# Tuning a minibinder against an HTH marR-type protein

Our target is an HTH marR-type domain-containing protein from Actinomycetes.

Target sequence: MAQDLIDDETVTVFGMLTDALTRLRDLTHQDLGVPETWFEVLLCLGRAPEHALRVTELATAISFSSGGFTRLADRIEQAGLVRRTPDPEDRRAAFVVLTDAGREVLDQALARHAALVREHLTNRLNAHERRSMLRIAHKLKDCAELNRPR

Starting minibinder: SDPALAAILAIFLLDERSLSNRKLRRLKRIIPGLIRELKRRGSKNKFLPGYLRRQYARAEGRLERRARGEEENPPYSPAEDAADAA

Folding the sequences together gives this model.
């Protein structure tokens, strides 16, 4: 007997997962001291070698258009958290570099973010559930790495 | 080829934070029709109507914050075009 795919458990499971992740993102980005998009920029830089990324790499990493990113980068630079410098190997390219003040803001925001992740995700799961989630996340990450746009 | 299912699956994959105002308004136009279609079919899915209402509310709230200057309207996203094509 065929069933309507809309009533299929798989549709509900993935819908619930995307809904839960959206809500967890909202919960874990409260009170970081900077807007969520600024935190994402600072975090990408903090993970990068020498705390710097090309403007184009950073815009892609946070899913911003070039025009939207330029305005965002201007505001973060005005706040003193990043600075843009020319690429010495290519004068048409620029790097965004994390400042010392940006590093301090990132470190504080990371501490608050980690605490919120622990409260709203990690502490709500038992050890078995956490292991299962890690196994599933690995499977999904491997697929995404093969298909990730550059 | 179930257009309602395809639309629902596409909505699961959207990151509304990066969507333009044009796409958010399109979502607000489509969602009530999807909820009505679920009722018309006699769908047993207890989760989807609530989820769709939440996505409508999220799109509406984001449009309001952007109208007040609290967020930027992204001018373009390749992901929006890919989702429309699906």
């Amino acid at each position: 007997m065929a069933q309507d795919l809309i009533d299929d458990e798989t549709v509900t499971v993935f819908g619930m997962l995307t809904d839960a992740l959206t809500r967890l993102r909202d919960l874990t980005h409260q009170d970081l001291g900077v807007p969520e998009t600024w935190f994402e920029v600072l975090l990408c830089l903090g993970r990068a070698p020498e705390h710097a990324l090309r403007v184009t790499e950073l815009a892609t990493a946070i899913s911003f258009s070039s025009g939207g990113f330029t305005r965002l980068a201007d505001r973060i630079e005005q706040a003193g958290l990043v600075r843009r410098t020319p690429d010495p190997e290519d004068r048409r390219a620029a790097f965004v570099v994390l400042t010392d003040a940006g590093r301090e803001v990132l470190d504080q925001a990371l501490a608050r973010h980690a605490a919120l992740v622990r409260e709203h995700l990690t502490n709500r799961l038992n050890a078995h559930e956490r292991r299962s989630m890690l196994r599933i996340a690995h499977k999904l990450k491997d697929c995404a790495e093969l298909n990730r746009p550059r | 080829s179930d257009p309602a299912l395809a639309a629902i699956l596409a909505i699961f994959l959207l990151d509304e934070r990066s969507l333009s105002n044009r796409k958010l308004r399109r979502l607000k136009r489509i969602i009530p029709g999807l909820i009505r279609e679920l009722k018309r079919r006699g769908s047993k899915n207890k989760f989807l109507p609530g989820y769709l209402r939440r996505q409508y509310a999220r799109a509406e709230g984001r449009l309001e914050r952007r109208a007040r200057g609290e967020e930027e309207n992204p001018p373009y996203s390749p992901a929006e075009d890919a989702a429309d094509a699906a």

Every structure and binding outcome here comes from computation, not measurement.

## 1. p.Leu48Tyr

We begin in the binder's third helix, where tyrosine replaces Leu48, a residue that only grazes target Ile6 and Val11. In terms of predicted binding, this is a step backward from the running best, our starting design. Tyr48 rests against Ile6 and hydrogen-bonds to the Val11 backbone, but binder Phe12 loses Val11 and binder Lys44 loses its backbone hydrogen bond to target Asp7. The larger ring probably displaces its neighbours.

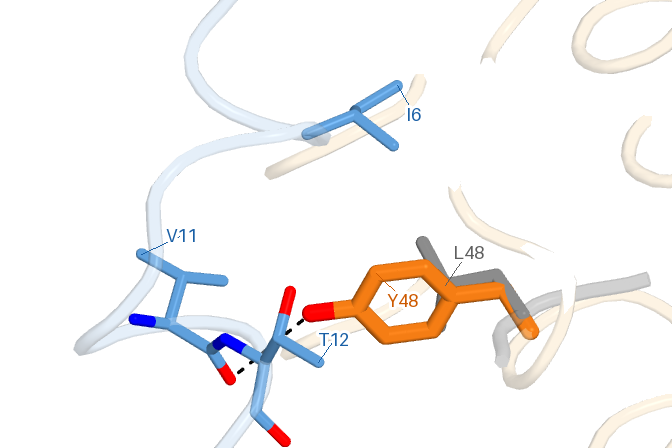
The p.Leu48Tyr site, with the old side chain gray, the new one orange, and target Ile6, Val11 and Thr12 blue. The close-ups each come from a single predicted structure, whose polar contacts are dashed; only those that persist from model to model count as bonds in the text.

## 2. p.Arg17Lys

Binder Arg17, in a loop, forms salt bridges with target Glu36 and Glu40 while lying against the target's like-charged Arg25. The lysine mutant's affinity is estimated to be close to that of the running best. Lys17 keeps the Glu40 bridge and touches Glu36. Less repulsion from Arg25 may offset the lost bridge.

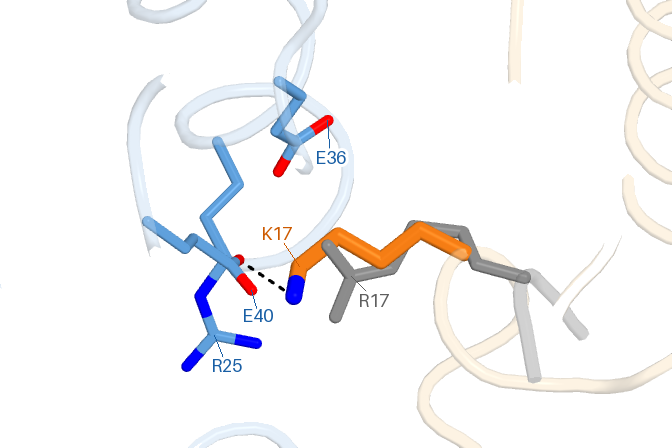
Here is p.Arg17Lys with target Arg25, Glu36 and Glu40.

## 3. p.Phe12Ile

In the binder's first helix, Phe12 lies across target Val11, Phe14 and Gly15. Changing it to isoleucine seems to do nothing to predicted binding. Ile12 trades Val11 for target Thr18 and keeps the rest, suggesting that a sizeable aliphatic group can stand in for the ring.

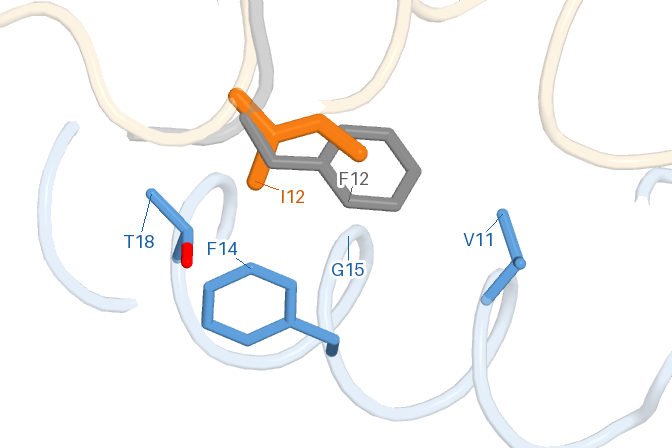
We see p.Phe12Ile beside target Val11, Phe14, Gly15 and Thr18.

## 4. p.Arg17Ala

What if we trim binder Arg17, which reaches target Arg25, Glu36 and Glu40, to alanine? This mutant is expected to bind about equally well. Ala17 makes no lasting target contact, so the arginine's attractions and repulsion may roughly cancel. Ties are not carried forward, and we stay with the starting design.

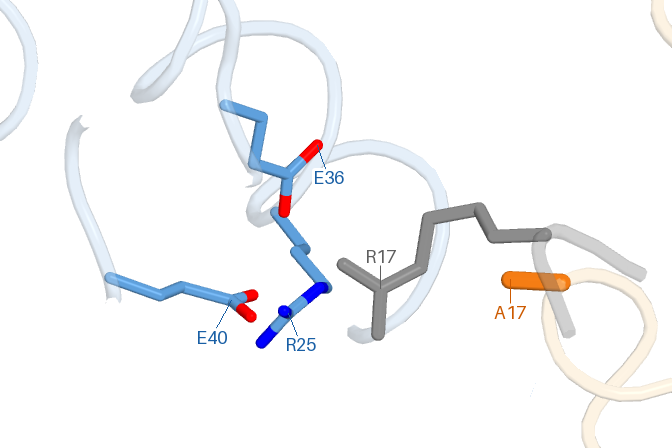
This is p.Arg17Ala with target Arg25, Glu36 and Glu40.

## 5. p.Phe12Tyr

Now we add a hydroxyl to binder Phe12, over target Val11, Phe14 and Gly15. Here is the prediction: binding is down. Tyr12 loses Phe14, and although binder Leu9 gains target Ile6, binder Arg41 loses its salt bridge to target Asp4. A polar tip probably suits this nonpolar patch poorly.

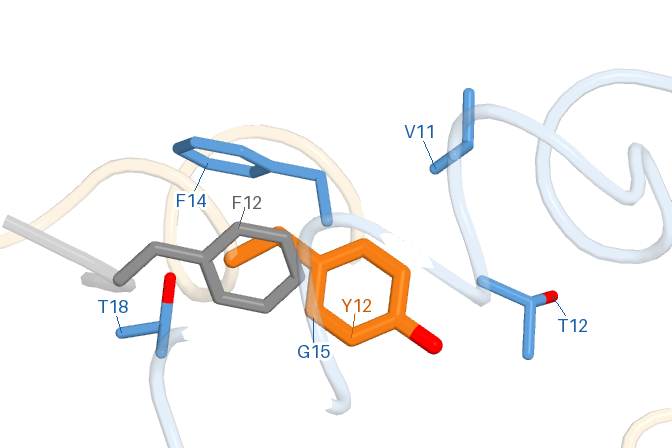
Here is p.Phe12Tyr among target Val11, Thr12, Phe14, Gly15 and Thr18.

## 6. p.Phe47His

Phe47, in the binder's third helix, covers target Thr12, Gly15 and Met16. Note that histidine here greatly weakens computed affinity. The mutant cannot be placed reliably on the target, so we have no new contacts to inspect. Plausibly, a smaller, polar ring is a poor cover for the surface that glycine leaves open.

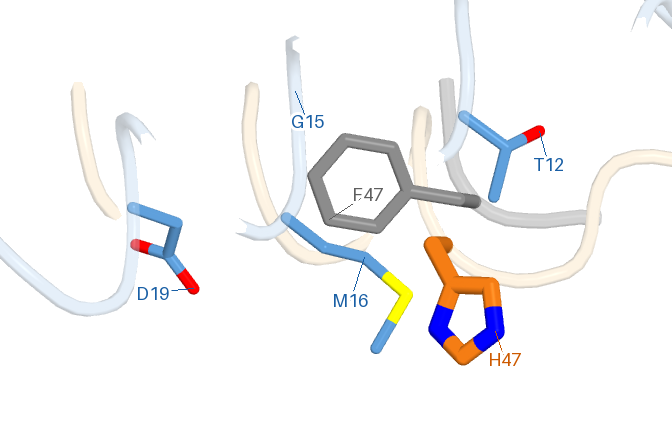
We see p.Phe47His with target Thr12, Gly15, Met16 and Asp19.

## 7. p.Ile8Met

Ile8, in the binder's first helix, just brushes target Ile6. For modelled binding, methionine is a step back from the running best. Met8 touches Ile6 just as lightly, so the local contacts do not explain the result. Elsewhere some packing is gained, but binder Arg41 loses target Asp4, which may contribute.

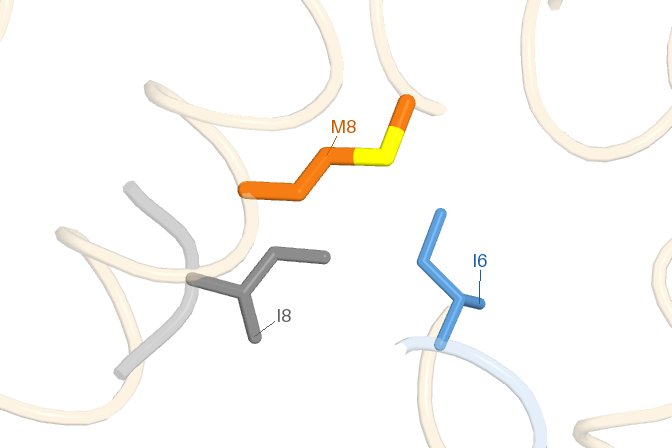
This is p.Ile8Met beside target Ile6.

## 8. p.Arg41Tyr

That brings us to Arg41 itself, in the binder's second helix, pairing with target Asp4 and leaning on Ile6. With tyrosine, estimated affinity is lower than that of the running best. Tyr41 loses both partners and only skims target Gln3. The site likely favors a positive charge on a long, flexible stem.

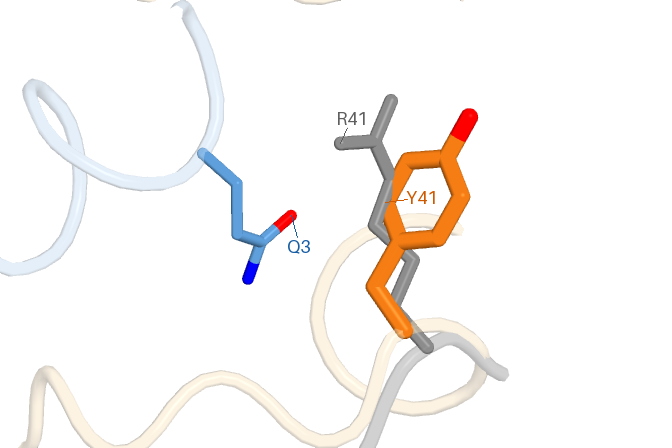
Here is p.Arg41Tyr near target Gln3, with the old binder laid onto the new pose.

## 9. p.Leu38Val

On the same helix, binder Leu38 also touches target Ile6. Shortening it to valine appears to make no difference in the prediction. Val38 still reaches Ile6, although binder Arg41 no longer does. A smaller hydrophobic group seems sufficient.

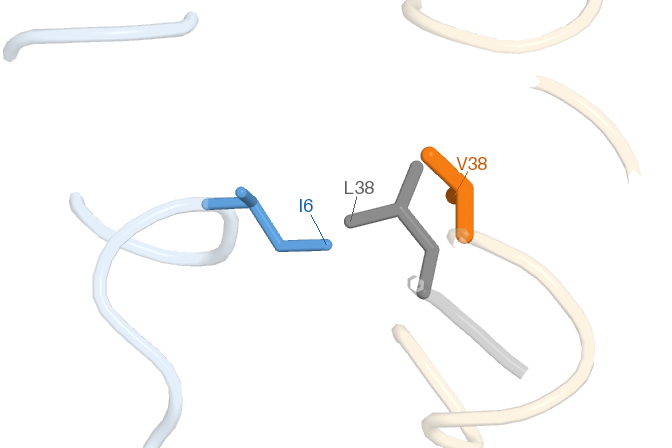
We see p.Leu38Val next to target Ile6.

## 10. p.Phe12Trp

Back at binder Phe12, against target Val11, Phe14 and Gly15, we enlarge the ring to tryptophan. This mutant is predicted to bind worse. Trp12 keeps those partners, but binder Arg41 loses target Asp4 and Ile6. The extra bulk may shift how the binder sits.

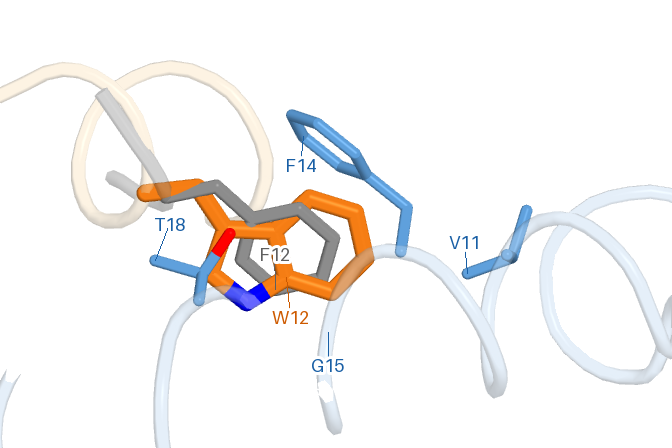
This is p.Phe12Trp with target Val11, Phe14, Gly15 and Thr18.

## 11. p.Pro75Ala

Pro75, in a loop near the binder's C-terminus, makes glancing contact with target Ser65. Here is the call for alanine: predicted binding is up. Ala75 itself still hardly meets Ser65, but the backbone of binder Pro74 now hydrogen-bonds to that serine's backbone and side chain, and binder Glu72 settles against target Leu72. Removing proline's constraint probably lets the loop fit more closely. This mutant becomes the running best.

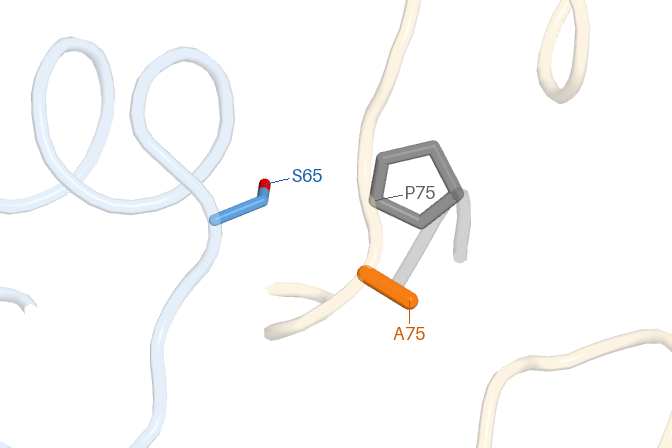
Here is p.Pro75Ala beside target Ser65.

## 12. p.Leu14Ile

Binder Leu14, in the loop after the first helix, has no persistent target partner. We note that isoleucine leaves computed affinity about as it is. Ile14 finds no partner either, which may explain the tolerance. Binder Glu72 loses its salt bridge to target Arg71 at no evident cost.

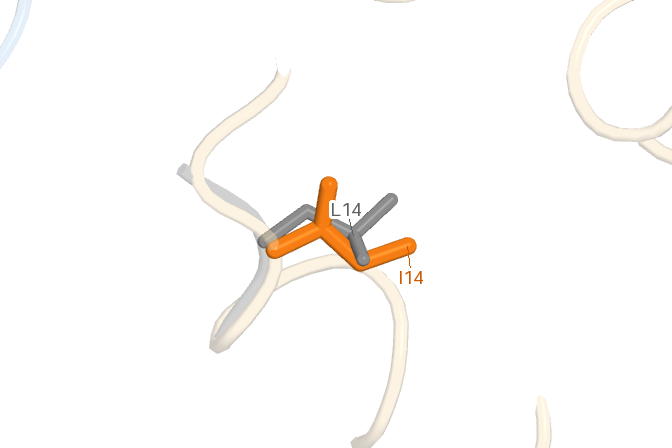
We see p.Leu14Ile, with no target residue close enough to draw.

## 13. p.Glu16Asn

In the same loop, binder Glu16 forms a salt bridge with target Arg25. In terms of predicted binding, asparagine is a large step backward. Asn16 holds no steady contact, and the bridge from binder Arg41 to target Asp4 also disappears. A shorter, neutral side chain presumably leaves Arg25 uncompensated beside the binder's positive Arg17.

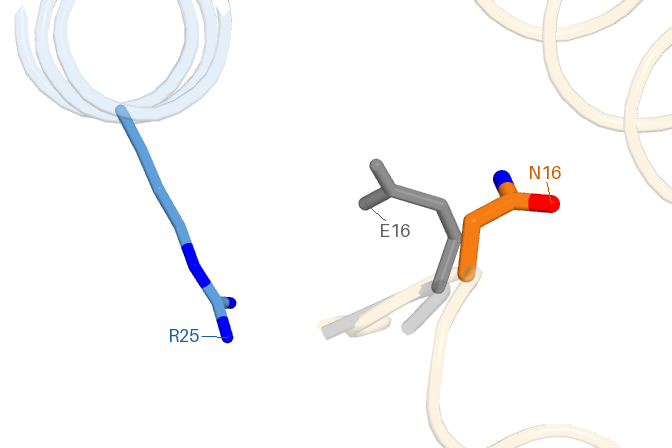
This is p.Glu16Asn with target Arg25.

## 14. p.Phe12Val

Next, valine replaces binder Phe12 over target Val11, Phe14 and Gly15. Its estimated affinity falls below that of the running best. Val12 keeps Phe14 and Gly15 and adds a backbone hydrogen bond to target Thr18. Binder Leu9 takes over Val11, while binder Arg41 again loses target Asp4. Since isoleucine is tolerated, valine is probably just too small.

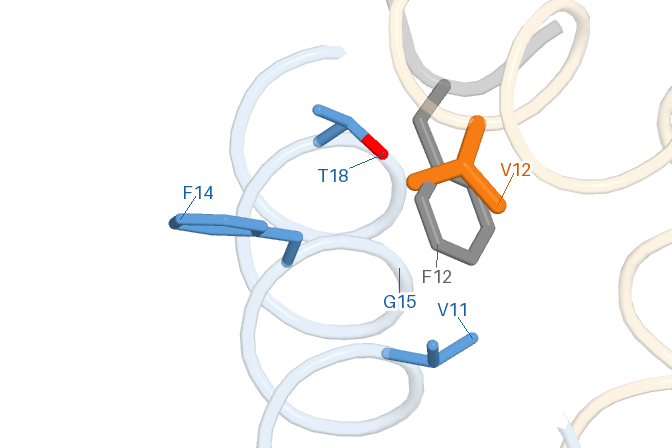
Here is p.Phe12Val among target Val11, Phe14, Gly15 and Thr18.

## 15. p.Phe47His

We repeat this substitution, now with binder Ala75 in place and Phe47 still covering target Thr12, Gly15 and Met16. The change seems to hurt modelled binding. This time we can inspect the contacts: His47 keeps Thr12 and Met16 but loses Gly15, while binder Tyr51 gains target Thr18. That supports the idea that the glycine patch needs a broad, nonpolar cover.

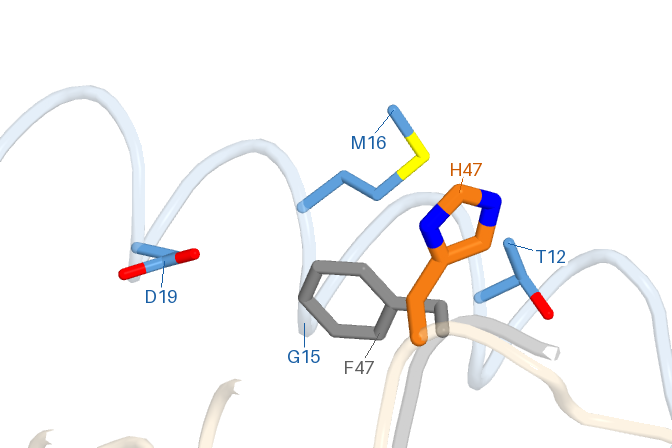
We see p.Phe47His beside target Thr12, Gly15, Met16 and Asp19.

## 16. p.Ser18Leu

Binder Ser18 is a loop residue without a stable target contact. The leucine mutant is expected to bind better. Leu18 reaches target Ser63, so the longer, nonpolar side chain likely adds packing where serine falls short. We carry it forward, together with Ala75, as the running best.

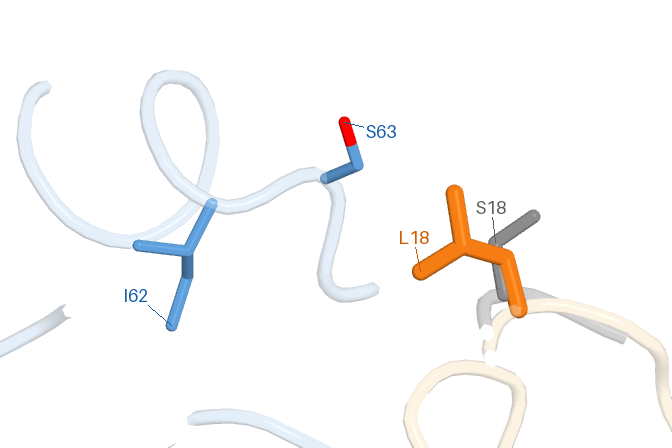
This is p.Ser18Leu near target Ile62 and Ser63.

## 17. p.Glu72Trp

Binder Glu72, in a loop, lies against target Phe64, Leu72 and Arg75, forming a salt bridge with that arginine. The computed call for tryptophan: binding is down. Trp72 contacts target Arg71, Leu72 and Arg75 but gives up Phe64 and the bridge. Bulk apparently cannot replace negative charge beside these arginines.

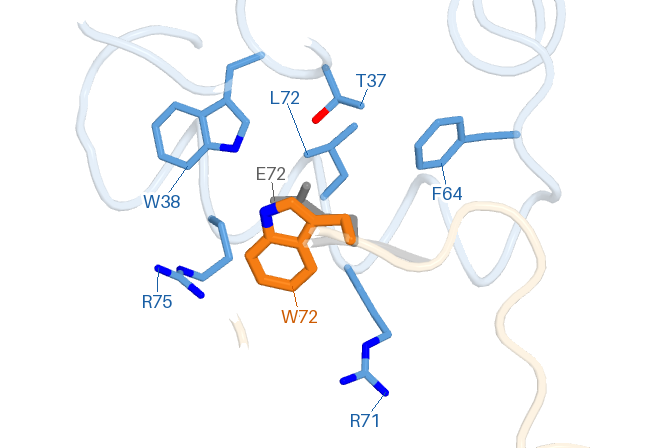
Here is p.Glu72Trp with target Thr37, Trp38, Phe64, Arg71, Leu72 and Arg75.

## What this target wants

The best design overall is p.Ser18Leu + p.Pro75Ala, predicted to bind far better than the start.

Final sequence: SDPALAAILAIFLLDERLLSNRKLRRLKRIIPGLIRELKRRGSKNKFLPGYLRRQYARAEGRLERRARGEEENPAYSPAEDAADAA

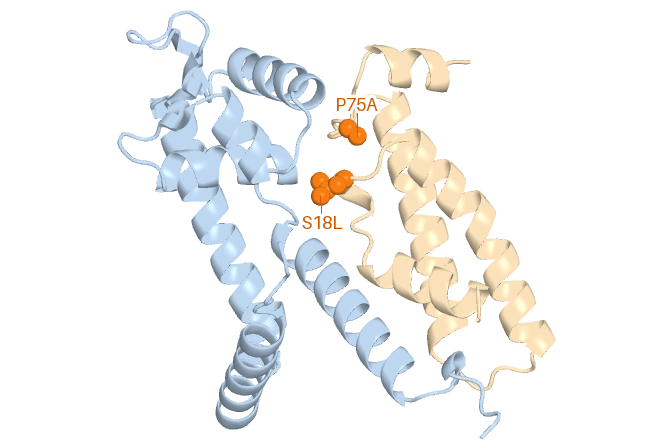
The whole final complex, with the target pale blue, the binder pale orange and the side chains that differ from the start as orange spheres.

The predictions favor well-sized hydrophobic groups on the target helix around Gly15. That means phenylalanine rather than histidine at binder position 47, and phenylalanine or isoleucine at 12, avoiding valine, tyrosine and tryptophan. Near target Ile6, they favor binder Ile8 over methionine and Leu48 over tyrosine, while position 38 accepts leucine or valine.

They also favor particular charge pairs: binder Glu16 with target Arg25, binder Arg41 with target Asp4, and binder Glu72 with target Arg75. The neutral replacements tried there all fare worse, whereas binder Arg17 appears dispensable despite its salt bridges.

Finally, along the target loop from Ser63 to Ser65, the predictions favor leucine at binder position 18 for reach, and alanine rather than proline at 75, probably because it frees the neighbouring backbone to form hydrogen bonds.